A nanobody against a MarR family regulator

The surface that this nanobody covers on its target, a MarR family transcriptional regulator from Paenibacillus, is largely helical. Hydrophobic and aromatic side chains lie there between a polar edge and a cluster of acidic residues.

Target sequence: MTEPNFDKCLYFTVSKLNRTITRIAEEEFSRIGLSPTYAFLLMLVNSTPGITPTELSEKLFVTPSTITRFLDKLEGKGLVRRKGEGKRICVHPTEASAAMQAKLDDAWDALCPRYFELFGEEMCRELSNVAKAAAEKAK

Starting nanobody: DVQLVESGGGVVQPGGSLRLSCVASGYTDDIDGMGWYRQAPGKEREKVAHILNSGRANYADSAKGRFTISRDESKNTVYLQMNSLRPEDTAAYYCRARSLLRGFEYWGQGTLVTVSS

In silico complex, binder last:
Amino acid sequence: MTEPNFDKCLYFTVSKLNRTITRIAEEEFSRIGLSPTYAFLLMLVNSTPGITPTELSEKLFVTPSTITRFLDKLEGKGLVRRKGEGKRICVHPTEASAAMQAKLDDAWDALCPRYFELFGEEMCRELSNVAKAAAEKAK
Amino acid sequence: DVQLVESGGGVVQPGGSLRLSCVASGYTDDIDGMGWYRQAPGKEREKVAHILNSGRANYADSAKGRFTISRDESKNTVYLQMNSLRPEDTAAYYCRARSLLRGFEYWGQGTLVTVSS
């Protein structure tokens, strides 16, 4: 067996946790035909019509070019519409994306029970709080 | 943290109406939608209705045409108007708030609705 002990290495401990969390999210959103990242982006647009690509980039912690690529794909699927509103581009849901809302909600709602079963409610809350705080420091 | 307090439950005859209210308090800035779930004895908790901050509402099939979800202008209070109530609507009704940014949901303590003659 290999000797390297990565248990104290932040990179590897966070990577192991992320793989487990991501696998569960991918399983739940697979029925919708969207990866969790696209689904979460769409959910933000549905809840906040008129949100800008800059706001999406900030909320999702991804580059503006990545947001543009994601929006191109969703718009090509008829799930969002970009409109110029003054000097900025605003992103709006479509009737197709609104029709998906119940399925998006069901998939999202399934995540918490699965994470609570795996980690317990208290650990989930603590992990989220620490991860959020660390992400703010890393800006 | 978010606290949810439901009210408006009670006993009503079949065909009657009730209006449930839920007041959200605390750190509500991250809430993207609120809704109502119910759980009858021996059954799984099921969605009844959900309303997004945009005002878009979704209903379970059992609620369509009889129940209406709405919210006040502050978006901190959500209502469920229940008309044409049936004995099978008897359940504990729970308010739920969702936070996409926190990745969690918040639940009230529930309010009991009993539909019987």

Residues are numbered sequentially along each chain, without an antibody numbering scheme. All structures are predicted, and every change in binding comes from a model's assessment of those structures rather than from measurement.

At the start, the binder's CDR2 rests against target Asn46, Pro49, Ala98 and Gln101. In CDR3, Leu100 packs against target Phe40, Met43, Leu44 and Trp108, while binder Lys47, Arg96 and Arg98 form salt bridges with target Asp106, Asp109 and Asp105, respectively. Each design applies one or two swaps to the template, the best binder so far.

The first design swaps Asn58 to Leu in CDR2 and Ser99 to Glu in CDR3, and scores above the starting nanobody. Asn58 only grazes target Gln101, whereas leucine packs against both Gln101 and Ala102. Position 99 brushes target Trp108 before and after, and the backbone of binder Leu100 gains a hydrogen bond to that tryptophan. Better nonpolar packing at 58 is a plausible cause, although neither swap is tested alone. Both enter the template.

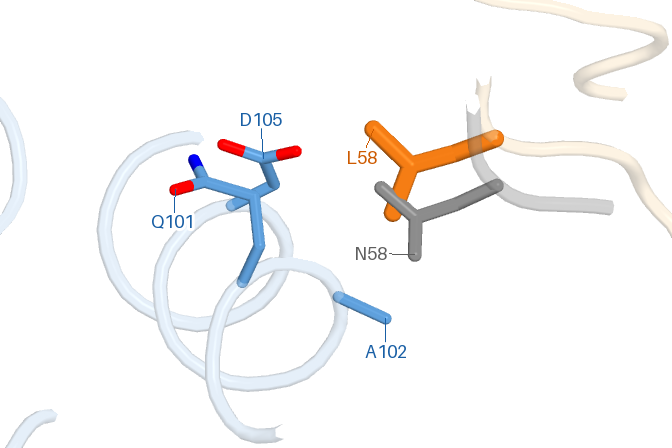
Asn58 to Leu beside target Gln101, Ala102 and Asp105, with the old side chain gray, the new one orange and target residues blue. The close-ups each come from a single predicted structure, whose polar contacts are dashed; the text goes by what most predictions agree on, which may be fewer bonds.

Swapping Leu100 to Pro in CDR3 gives a design that scores far below the template. The leucine packs against target Met43, Leu44 and Trp108, and its backbone hydrogen-bonds to Trp108. With proline, the model cannot place the binder reliably. Proline has less reach, lacks an amide hydrogen and constrains the loop, any of which could disrupt this fit.

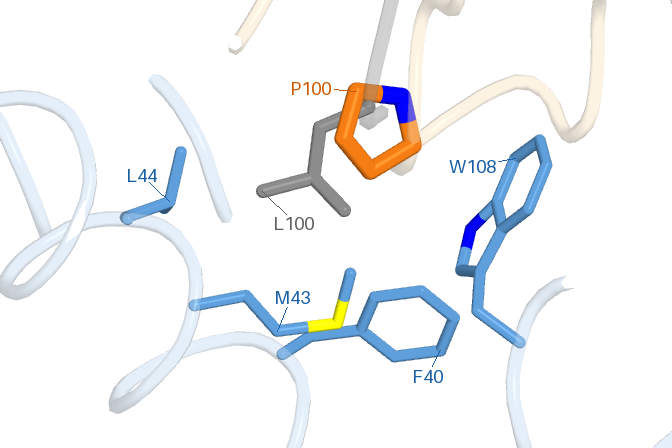
Leu100 to Pro, with target Phe40, Met43, Leu44 and Trp108.

Ser54 to Gly in CDR2, together with Leu101 to Trp in CDR3, also scores far below the template. Ser54 packs against target Pro49 and shares a backbone hydrogen bond with Ser47, while Leu101 lies against target Phe40, Leu44 and Lys59. No dependable arrangement emerges for the variant. Tryptophan may be too bulky for the leucine's place, but this pair cannot separate that effect from the loss of serine.

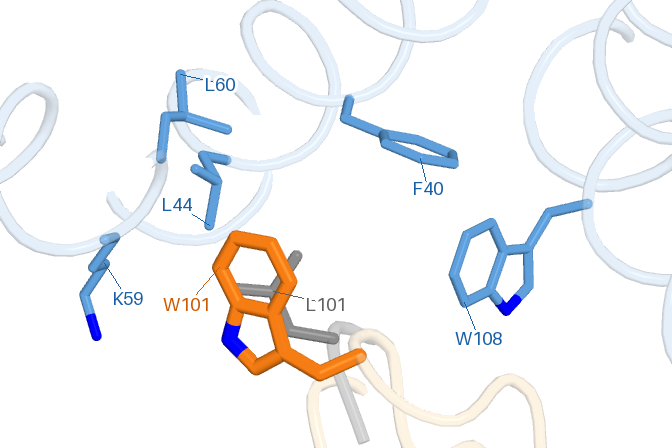
Leu101 to Trp, with target Phe40, Leu44, Lys59, Leu60 and Trp108.

The next design combines Leu52 to His in CDR2 with Leu100 to Thr, and its score falls far below the template's. Leu52 ordinarily packs against target Asn46 and Gln101, and Leu100 against the hydrophobic patch around Met43. Both replacements are more polar and differently shaped, which may spoil the packing in both loops, although the variant's position is too uncertain to show it.

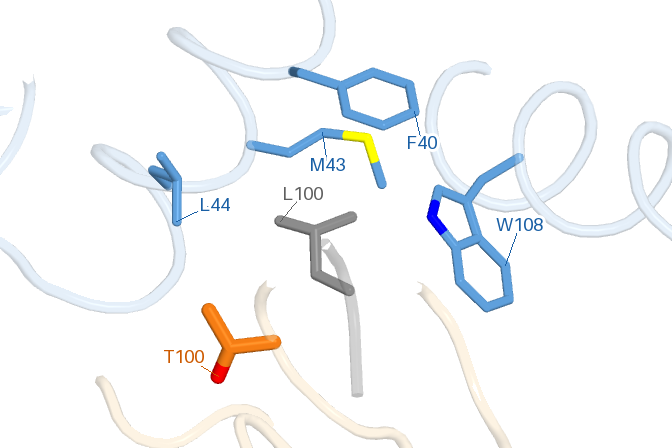
Leu100 to Thr, with the variant laid onto the template's pose beside target Phe40, Met43, Leu44 and Trp108.

With Asp30 to Pro in CDR1 and Leu100 to Phe, the design scores far below the template. Asp30 has no lasting contact with the target, and the new complex cannot be modelled with confidence. Phenylalanine keeps position 100 hydrophobic, but its broad ring may fit poorly among target Met43, Leu44 and Trp108. The proline could also distort CDR1.

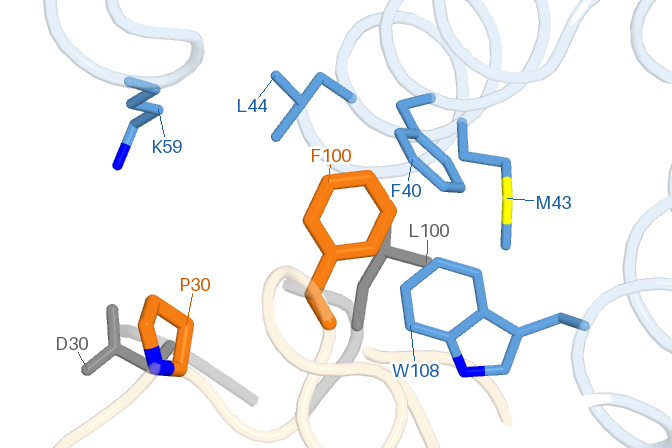
Leu100 to Phe and Asp30 to Pro, with target Phe40, Met43, Leu44, Lys59 and Trp108.

Pairing Leu52 to His with Leu100 to Val again scores far below the template. The binder has no well-defined placement. Valine is nonpolar, but it is shorter than leucine and may not reach target Met43 and Leu44. Since histidine accompanies both the threonine and the valine, its share of either loss is unknown.

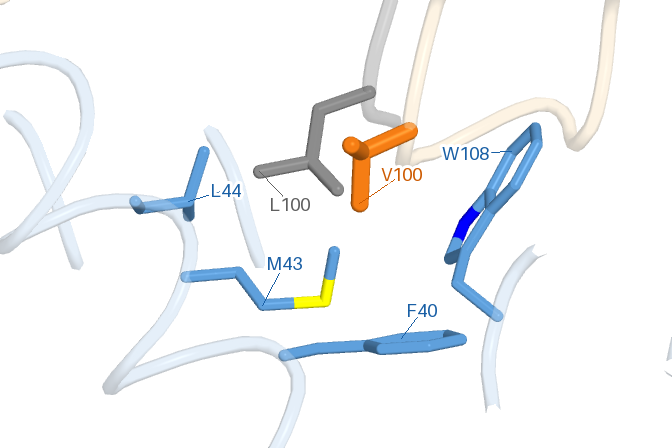
Leu100 to Val, with target Phe40, Met43, Leu44 and Trp108.

On its own, Leu52 to Thr scores far below the template. One change at the residue facing target Asn46 and Gln101 is enough to leave the whole complex uncertain. Those neighbors are polar, yet their carbon atoms and flat amide groups offer a packing surface, which the shorter threonine probably covers less well.

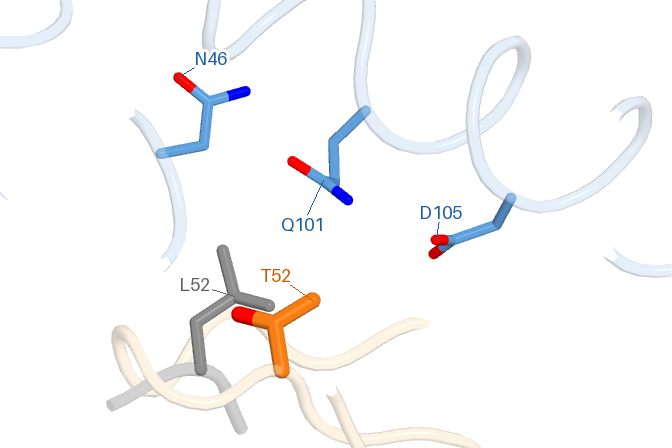
Leu52 to Thr, with target Asn46, Gln101 and Asp105.

A design carrying Leu52 to Tyr and Leu101 to Arg scores far below the template as well. Tyrosine keeps target Gln101 but trades Asn46 for packing and a hydrogen bond with Asp105. Arginine gives up the leucine's contacts with target Phe40 and Leu44 and puts a positive charge beside Lys59. Lost packing and repulsion appear to outweigh both the hydrogen bond and an added salt bridge from binder Arg98 to target Asp109.

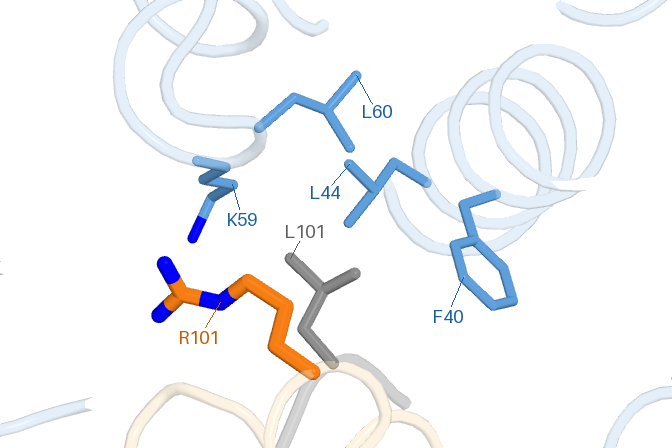
Leu101 to Arg, with target Phe40, Leu44, Lys59 and Leu60.

Leu52 to Pro, as a single swap, leaves the score far below that of the template. The model finds no convincing way to seat this binder. Proline probably cannot reproduce the leucine's packing against target Asn46 and Gln101, and it may also bend the CDR2 backbone.

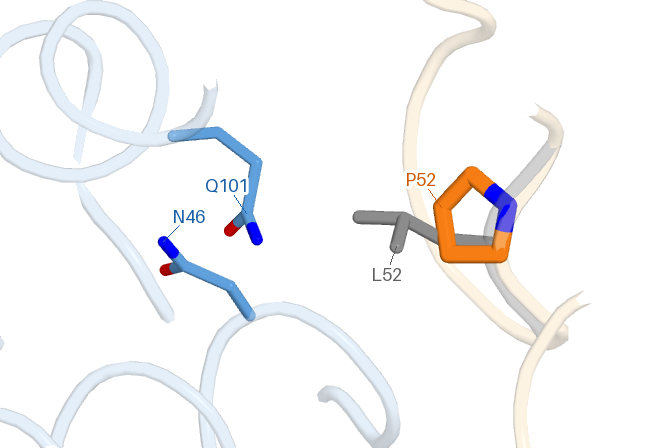
Leu52 to Pro, with the variant laid onto the template's pose beside target Asn46 and Gln101.

Swapping Glu105 to Ser in CDR3 lifts the score above the template's. The glutamate has no persistent contact in the template, and serine only skims target Trp108. Elsewhere, binder Arg102 gains a hydrogen bond to target Ser128, and binder Arg56 loses one to the backbone of target Ala98. In the starting complex, Glu105 lies near target Asp109, so removing a negative charge from this acidic neighborhood is a reasonable explanation. Ser105 joins the template.

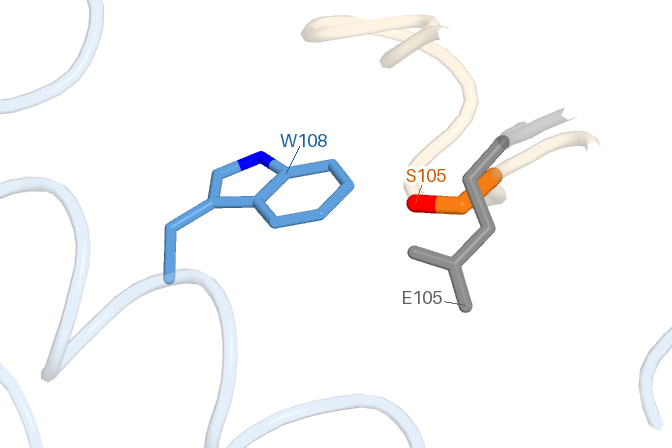
Glu105 to Ser, with target Trp108.

Arg56 to Ile in CDR2 and Gly103 to Leu in CDR3 together score above the updated template. Isoleucine keeps the arginine's packing against target Ala98 and adds Asn46. Glycine, with no side chain, hardly meets target Trp108 and Cys112, whereas leucine packs against both and reaches Leu111 and Tyr115. Binder Arg102 loses hydrogen bonds to target Ser128 and Asn129, and binder Phe104 leaves target Arg125. The new hydrophobic packing seems to more than compensate, though the credit belongs to the pair. Both swaps are carried forward.

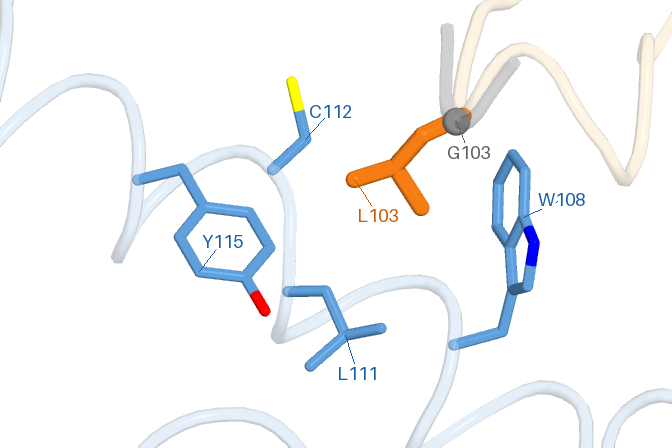
Gly103 to Leu, with target Trp108, Leu111, Cys112 and Tyr115.

Leu52 to Ile with Leu58 to Met scores below this template. Leu52 by now touches target Ser47 as well as Asn46 and Gln101, and isoleucine loses the Ser47 contact. Methionine extends from target Gln101 to Ala102 and Asp105, but binder Leu100 loses its packing with target Phe40 and its hydrogen bond to Trp108. Added contacts in one place may thus come at the cost of a better fit in another.

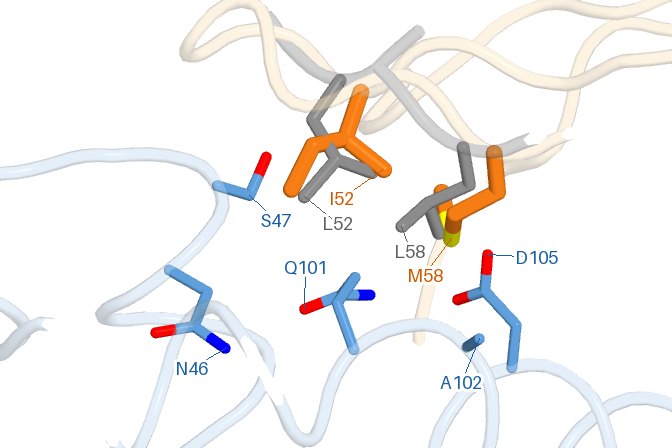
Leu52 to Ile and Leu58 to Met, with target Asn46, Ser47, Gln101, Ala102 and Asp105.

Changing Leu100 to Glu and Leu101 to Pro sends the score far below the template's. Between them, these leucines cover target Phe40, Met43, Leu44, Lys59 and Trp108, and the variant yields no trustworthy complex. Burying a carboxylate in a hydrophobic patch is likely to be costly, and the adjacent proline may reshape the loop.

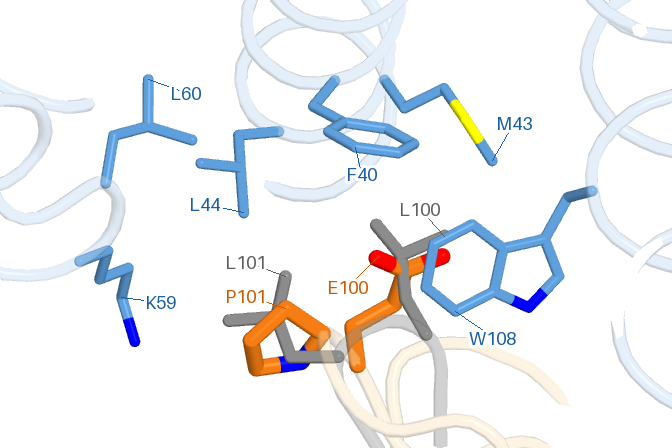
Leu100 to Glu and Leu101 to Pro, with target Phe40, Met43, Leu44, Lys59, Leu60 and Trp108.

The design with Leu52 to Ile and Leu103 to Ala scores below the template. Isoleucine again misses target Ser47, although binder Asp32 gains a backbone hydrogen bond to it. Alanine makes only faint contact with target Trp108 and Cys112 and no longer reaches Leu111 or Tyr115. This is consistent with a need for hydrophobic bulk at 103, but the swap at 52 could also account for the drop.

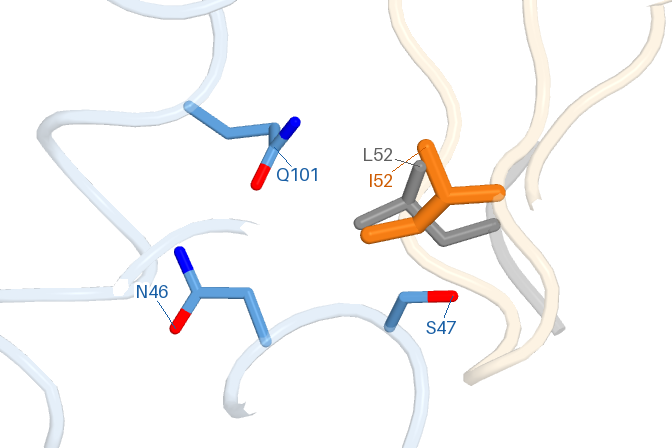
Leu52 to Ile, with target Asn46, Ser47 and Gln101.

Ser54 to Gly with Ser105 to Tyr scores about level with the template, which stays unchanged. Glycine retains the backbone hydrogen bond to target Ser47, but loses the serine's packing against Ser47 and Pro49 and its hydrogen bond to the backbone of Asn46. Tyrosine packs more fully against target Trp108. The effects may cancel, or both may be small. Glycine is tolerated here, which points to tryptophan at 101 as the likelier problem in their earlier pairing.

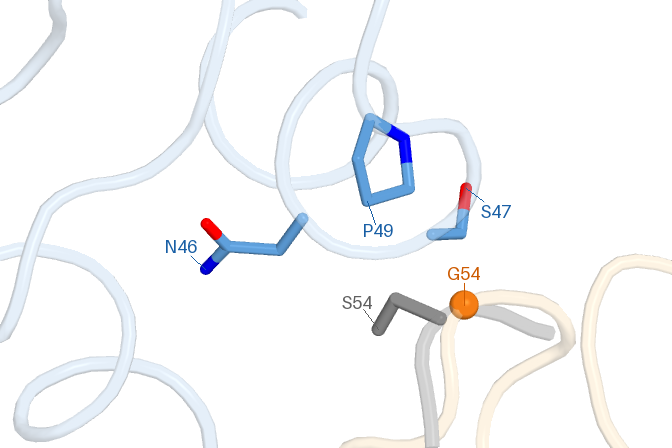
Ser54 to Gly, with target Asn46, Ser47 and Pro49.

Leu52 to Met alone scores far below the template. Methionine touches the same target residues as leucine, Asn46, Ser47 and Gln101, so the local contacts do not explain the result. Farther away, binder Leu100 loses target Phe40 and binder Leu103 loses target Trp108, while other contacts form. The shape of residue 52 may influence how the entire binder sits.

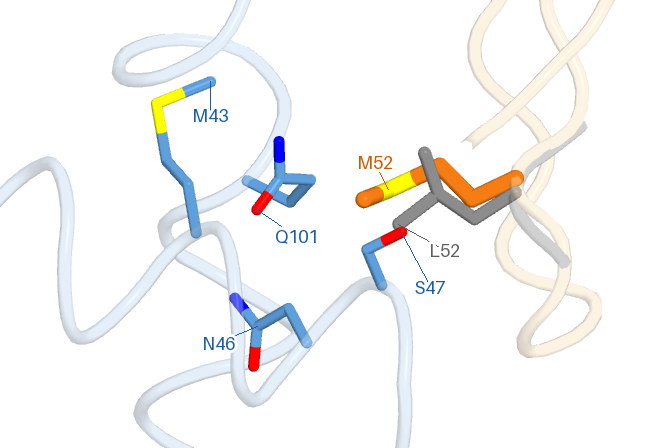
Leu52 to Met, with target Met43, Asn46, Ser47 and Gln101.

Arg98 to Glu in CDR3, combined with Leu100 to Val, scores far below the template. Arg98 forms a salt bridge with target Asp105 and packs against Trp108, and no credible placement is found for the variant. Reversing the charge should turn attraction into repulsion, while valine probably underfills the neighboring hydrophobic patch. Either could contribute.

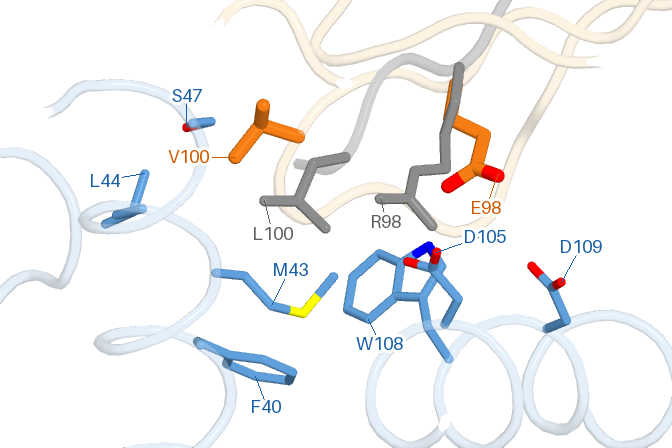
Leu100 to Val and Arg98 to Glu, with target Phe40, Met43, Leu44, Ser47, Asp105, Trp108 and Asp109.

The best design overall is the template carrying Arg56 to Ile, Asn58 to Leu, Ser99 to Glu, Gly103 to Leu and Glu105 to Ser. It scores far above the starting nanobody, and its interface is predicted with confidence.

Final nanobody: DVQLVESGGGVVQPGGSLRLSCVASGYTDDIDGMGWYRQAPGKEREKVAHILNSGIALYADSAKGRFTISRDESKNTVYLQMNSLRPEDTAAYYCRARELLRLFSYWGQGTLVTVSS

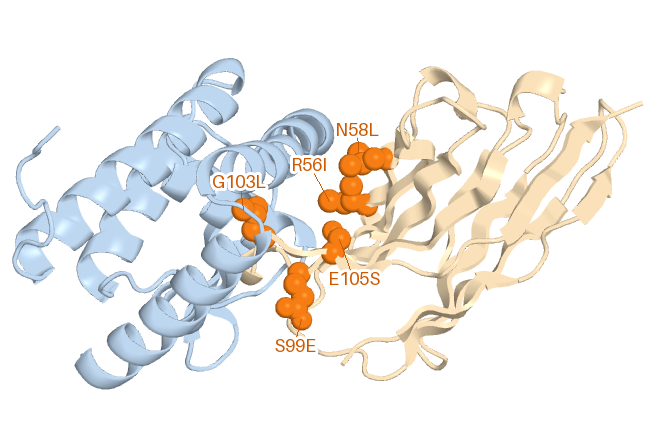
The final complex, with the target pale blue, the binder pale orange and side chains that differ from the start as orange spheres.

Against this target, the predictions favor leucines at binder positions 100, 101 and 103, covering the hydrophobic surface from target Phe40, Met43 and Leu44 to Trp108, Leu111, Cys112 and Tyr115. In CDR2 they favor leucine specifically at 52, against target Asn46, Ser47 and Gln101, with nonpolar side chains at 56 and 58 and some latitude at 54. Facing the target's Asp105, Asp106 and Asp109, the best design keeps binder Lys47, Arg96 and Arg98 for salt bridges and Tyr37 for a hydrogen bond, with an uncharged residue at binder position 105.

The predictions disfavor proline at binder positions 52 and 100, and even methionine at 52. Paired swaps also argue, less directly, against other replacements for Leu100 or Leu101, a positive charge beside target Lys59 and a negative one facing target Asp105.